# Designing a minibinder for a ferredoxin-type protein

The target is a 2Fe-2S ferredoxin-type domain-containing protein from Deltaproteobacteria.

Target sequence: MPKLKLEPNGPLIEAPRKSNLLRVLLDRDIPVGNACGGKGLCASCKLTVLEGIKNLSAPNDTEAALAERNSLQKNERISCQTKLLGDVTITTSYWTEDLFDDKD

Starting minibinder: PHLSKRQLMAELVKNINKAQQGYSEEAARAILELLKELAKRMSKKSFRKIYENIAKILKKHAPEALAFMEEYLAQ

The two are predicted to dock like this:
Amino acid sequence: MPKLKLEPNGPLIEAPRKSNLLRVLLDRDIPVGNACGGKGLCASCKLTVLEGIKNLSAPNDTEAALAERNSLQKNERISCQTKLLGDVTITTSYWTEDLFDDKD
Amino acid sequence: PHLSKRQLMAELVKNINKAQQGYSEEAARAILELLKELAKRMSKKSFRKIYENIAKILKKHAPEALAFMEEYLAQ
């Protein structure tokens, strides 16, 4: 079963192969931008892939257009348009080191 | 029972998304309250990182929340 590691200090999440990456994260209360609601109309669900980018589905036409329009880096993916195929490590700039600790 | 930091941040993101859709005074108010709670529960370093990521959005959609963040971080 594919494993998704969130950095920094985030959980290791297991999800079925071909799961929608944004949905996996939102279903587990992971804060990810989704201004268009995952409809492929914006880039707010953009994530940075630290490891395992080949274990994500290839960008579809919708994602490729968004990537060009929003000047995405090569290691960035639009999570609502991306399926999990194997082990991947991801981050985004607003996941802080103390966000995922349980010391509330 | 309080929401966890993850849950507070997830609620913050939801309300920022609502505010960006253009007519959510309720969302702007919620953003302010969520940021006040997050400020109590995370380091100033982490809070500044959040500020750097959302300041432009807040300037347009939730200016009171932006003012709170700037005042808090200036202390």

All structures and effects on binding described here are computed predictions, not laboratory measurements.

## Helix 1 and the binder's loops

Q: What happens when the binder's loop residue Met42 changes to Lys?

A: The design ranks far worse, and the start remains the incumbent, our best so far. Met42 only grazes target Thr96 and Asp98, yet with lysine the binder cannot be placed reliably. Such light contacts do not explain the loss.

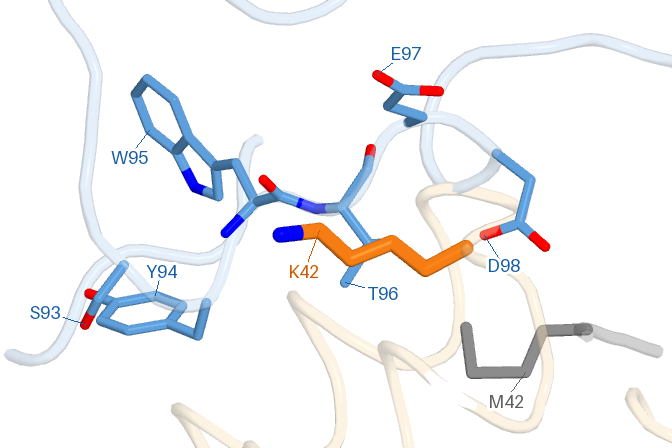
Met42 to Lys, laid onto the earlier pose near target Thr96 and Asp98, with the old side chain gray, the new one orange and target residues blue. The close-ups each come from a single predicted structure, whose polar contacts are dashed; the description keeps to bonds found in a majority of the models.

Q: How do Met9 to Phe and Val13 to Ala fare in helix 1?

A: Together they are predicted to be deleterious. Met9 rests against target Pro31, Tyr94 and Leu99, while Val13 skims the loop from Pro31 to Asn34. The variant has no dependable binding arrangement, perhaps because the rigid ring fits poorly or alanine is too short.

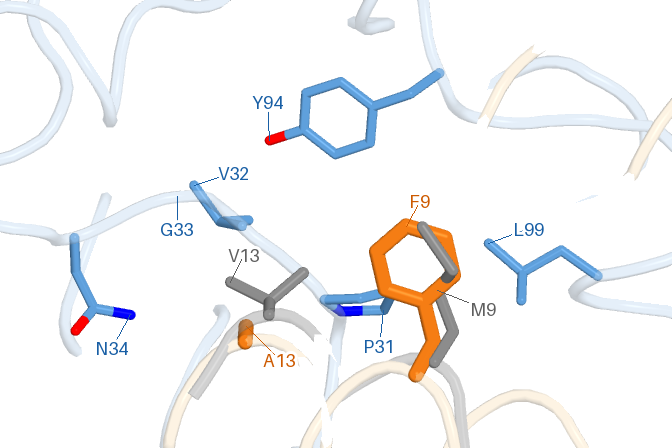
Met9 to Phe and Val13 to Ala, with target Pro31, Tyr94 and Leu99.

Q: What about Ser4 to Tyr, in the N-terminal loop, with Val13 to Ile?

A: The modelled interaction gets much stronger, and both changes carry forward. Ser4 hardly reached target Asp104, whereas Tyr4 lies against Asp102. Ile13, one carbon larger than valine, turns a glancing touch into hydrophobic packing with target Pro31 and Val32. Binder Arg6 also trades packing with target Asp29 and Ile30 for a salt bridge to Asp102. This step cannot divide the credit.

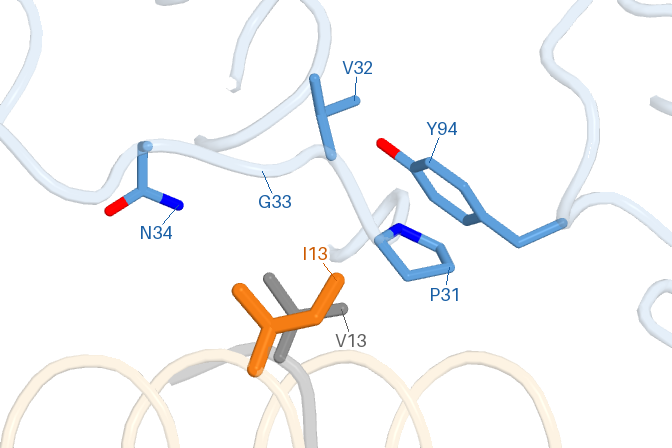
Val13 to Ile, with target Pro31, Val32 and Tyr94.

Q: What follows from Arg6 to Thr with Ile13 to Glu?

A: This pair ranks far worse, with no trustworthy pose. It removes the arginine that meets target Phe100 and Asp102 and puts a charge where isoleucine met nonpolar Pro31 and Val32. Either could be costly.

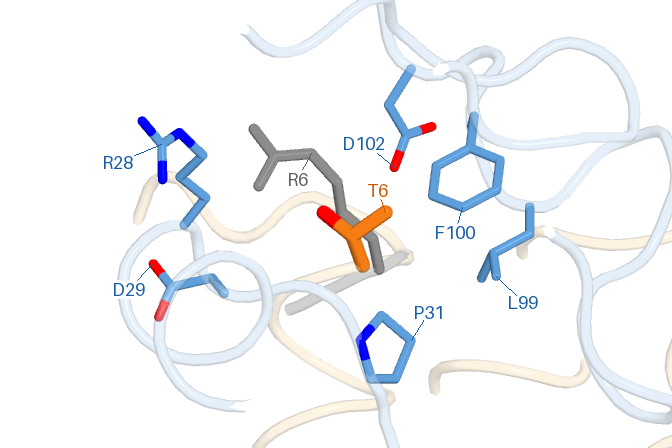
Arg6 to Thr, with target Pro31, Phe100 and Asp102.

Q: How does Tyr4 to Ser combine with Ile13 to Met?

A: The modelled interaction gets much weaker. Ser4 only brushes the target's tail, and Met13 leans on target Tyr94 instead of Pro31 and Val32. Binder Arg6 also loses its salt bridge.

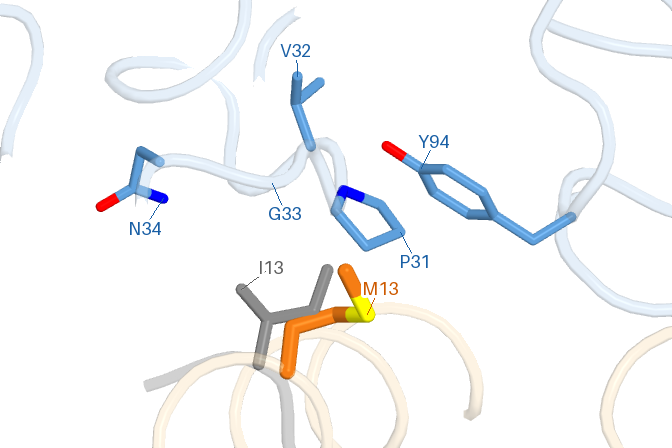
Ile13 to Met, with target Pro31, Val32 and Tyr94.

## The binder's N-terminus and the far end of helix 1

Q: What does Tyr4 to Thr do alone?

A: It ranks worse. Threonine scarcely reaches target Asp102, suggesting that tyrosine's broad ring supplies useful contact surface.

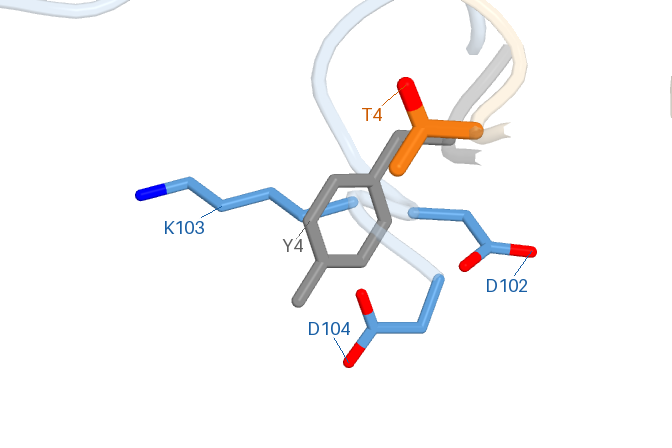
Tyr4 to Thr, with target Asp102, Lys103 and Asp104.

Q: And His2 to Lys, in the same loop?

A: It is predicted to be beneficial and joins the incumbent. Neither residue holds a steady target contact, although binder Lys49 gains a hydrogen bond to the backbone of target Trp95. Positive charge may suit the target's acidic tail, but the contacts do not establish this.

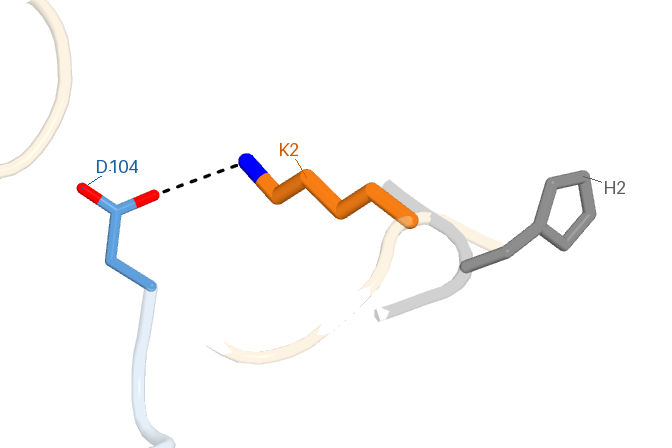
His2 to Lys, with target Asp104.

Q: What comes of Asn17 to Met in helix 1 with Lys60 to Glu in helix 3?

A: The design ranks far worse. Met17 keeps asparagine's contact with target Ala35 and adds Gly33 and Asn34, while position 60 has no lasting contact either way. The added packing leaves the loss unexplained; losing the polar amide or reversing a charge may matter.

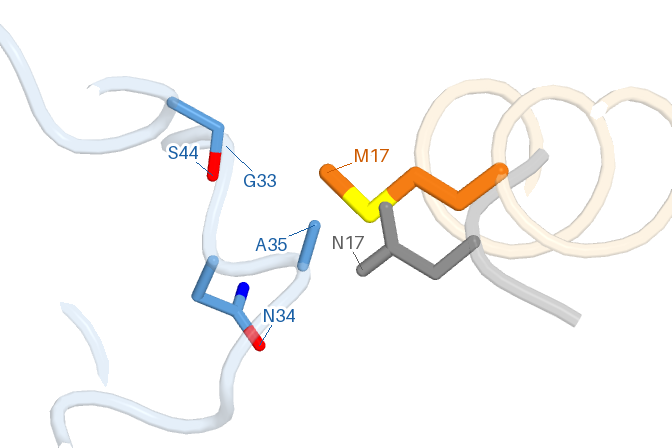
Asn17 to Met, with target Gly33, Asn34 and Ala35.

Q: How does Pro1 to Gln fare at the chain's tip?

A: The modelled interaction gets weaker. Neither residue engages the target consistently. Binder Lys5 loses its packing with target Asp98, but the connection is unclear.

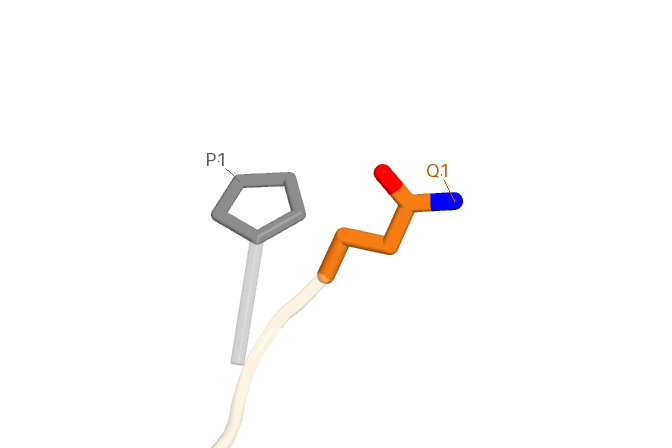
Pro1 to Gln, with no target residue close enough to draw.

Q: What if Asn17 to Met comes with the loop change Leu3 to Lys?

A: This is predicted to be strongly deleterious. Met17 meets target Asn34 as well as Ala35, and position 3 still has no steady partner. Binder Lys5 gains a salt bridge to target Asp101 while Arg6 loses its own to Asp102. Both Met17 variants fare badly, making methionine a suspect, though neither isolates it.

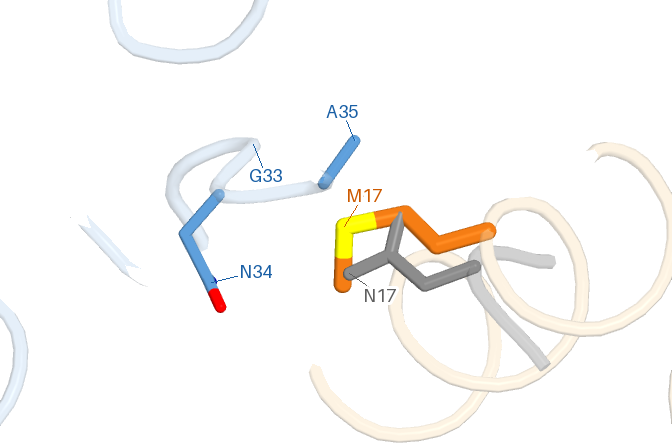
Asn17 to Met, beside target Gly33, Asn34 and Ala35.

Q: What about Asn17 to Asp alone?

A: It ranks worse. Contact with target Ala35 survives, but binder Arg6 loses its hold on target Phe100 and Asp102. Aspartate resembles asparagine in shape, so its charge or its inability to donate a side-chain hydrogen bond may be responsible.

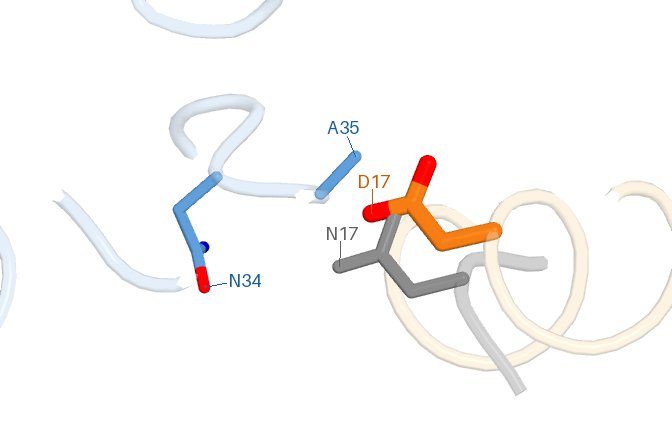
Asn17 to Asp, with target Asn34 and Ala35.

## Across the binder's helices

Q: What results from Ile13 to Val, Asn17 to Ser, Arg41 to His and Ser46 to Ala?

A: The design ranks far worse, and its placement becomes uncertain. Helix 1 gets smaller side chains where it met target Pro31, Val32 and Ala35. Helix 2 loses the arginine that hydrogen-bonded to the backbone of target Asp104, and helix 3 loses the hydroxyl that bonded to Asp98. No single change can be blamed.

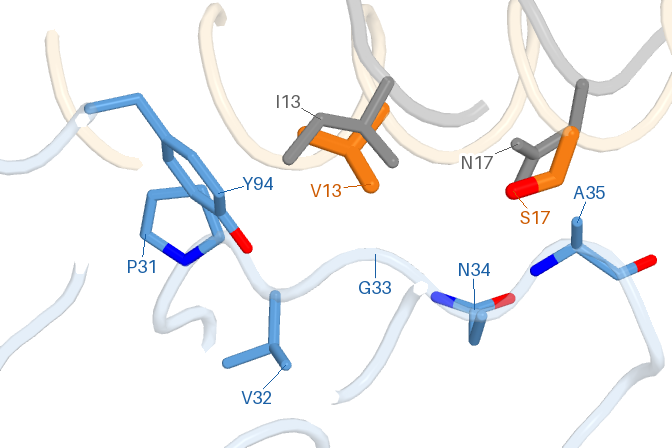
Ile13 to Val and Asn17 to Ser, with target Pro31, Val32 and Ala35.

Q: What results from Ala10 to Met, Arg29 to Lys, Ile54 to Phe and Lys56 to Gly?

A: The modelled interaction gets stronger, and all four enter the incumbent. Met10 keeps alanine's contact with target Pro31 and extends to Leu26. In helix 3, Phe54 meets target Tyr94, where isoleucine had no steady contact, and binder Ile13 now reaches that ring too. Binder positions 29 and 56 make no lasting contacts, so fuller hydrophobic packing is a plausible but unproven explanation.

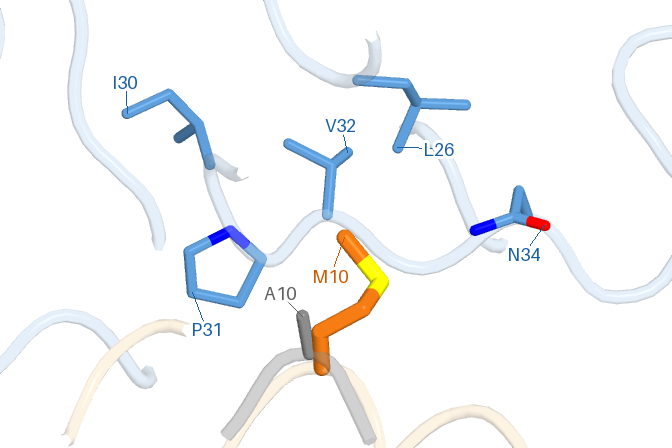
Ala10 to Met, with target Leu26 and Pro31.

Q: How do Tyr4 to Ser, Met10 to Val, Lys49 to Asn and Ala74 to Ser fare?

A: They rank far worse. Ser4 gives up the packing against target Asp102, and Val10 meets Asp29 and Pro31 but misses Leu26. In helix 3, Asn49 hydrogen-bonds to the target backbone at Ser93 instead of Trp95. Position 74, in helix 4, has no steady contact. The shorter interface side chains may share the cost.

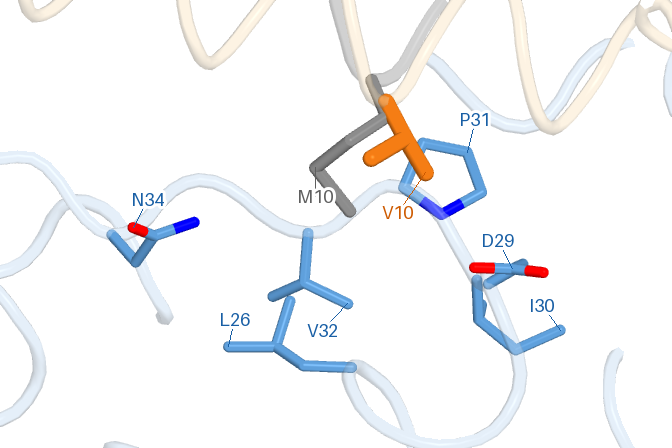
Met10 to Val, with target Leu26, Asp29 and Pro31.

Q: What happens with Tyr4 to Gly, Lys5 to Glu, Arg6 to Glu and Asn53 to Tyr?

A: The set is predicted to be strongly deleterious, and no reliable complex emerges. Lys5 formed a salt bridge with target Asp101, and Arg6 lay against Pro31 and Phe100; glutamates here probably repel the acidic tail. Also gone are Tyr4's ring and the Asn53 amide that hydrogen-bonded to target Ser93.

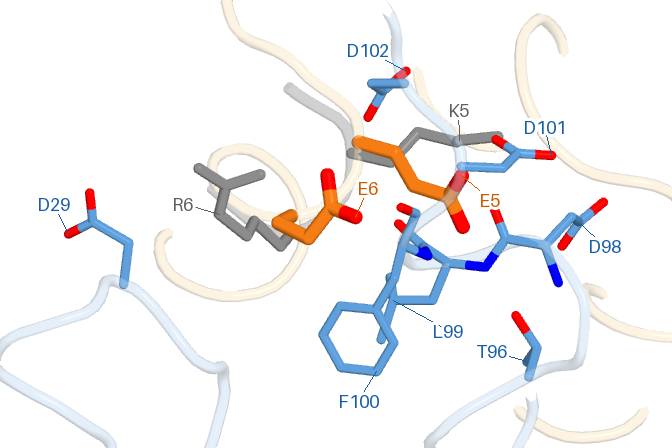
Arg6 to Glu and Lys5 to Glu, laid onto the earlier pose near target Asp98, Phe100, Asp101 and Asp102.

Q: What does Ile13 to Ala do alone?

A: It ranks far worse, without a convincing pose. Isoleucine spans target Pro31, Val32 and Tyr94, a patch that a methyl group probably cannot cover. This step isolates the importance of position 13.

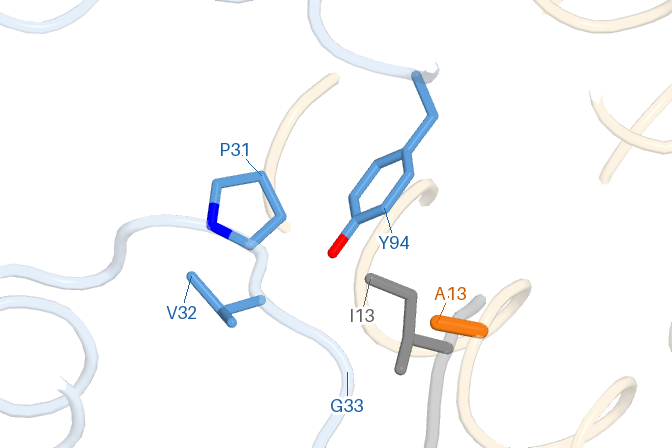
Ile13 to Ala, with target Pro31, Val32 and Tyr94.

Q: What about Lys5 to Asn with Ile50 to Lys in helix 3?

A: The modelled interaction gets much weaker. Asn5 keeps contact with target Asp98 and Leu99 but loses Asp101 and Asp102. Lys50 replaces packing against target Thr96 with hydrogen bonds to Thr96 and the Tyr94 backbone. These apparently cannot offset the lost salt bridge and packing.

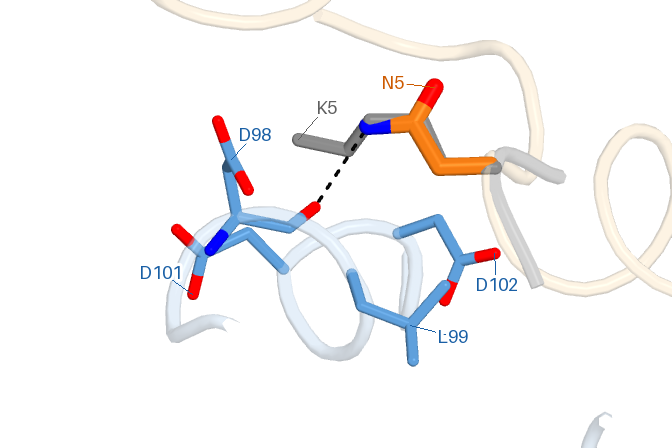
Lys5 to Asn, with target Asp98, Leu99, Asp101 and Asp102.

## The whole interface

The best design ranks far better than the start and has a confidently predicted interface. It carries His2 to Lys, Ser4 to Tyr, Ala10 to Met, Val13 to Ile, Arg29 to Lys, Ile54 to Phe and Lys56 to Gly.

Final sequence: PKLYKRQLMMELIKNINKAQQGYSEEAAKAILELLKELAKRMSKKSFRKIYENFAGILKKHAPEALAFMEEYLAQ

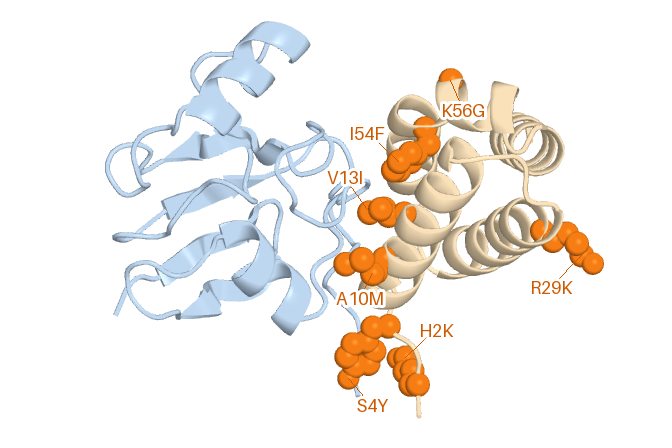
The final complex, with the target pale blue, the binder pale orange and side chains that differ from the start as orange spheres.

The predictions favor hydrophobic coverage of target Leu26, Pro31, Val32, Tyr94 and Leu99. Binder Ile13 has the clearest support, while the evidence for Met9, Met10 and Phe54 comes from combined changes. Along the target's acidic tail, they favor a large ring at binder position 4 and positive side chains at 2, 5 and 6, though the last two are never changed alone.

Around these patches, the favored design keeps Asn17 beside target Ala35, Ile50 against Thr96, and Met42 in its loop. Binder Ser46, Lys49 and Asn53 supply hydrogen bonds to target Asp98, Trp95 and Ser93, respectively. The predictions argue against small side chains at 4 and 13, acidic residues on helix 1's binding face, lysine at 42, and assuming that extra contacts always help.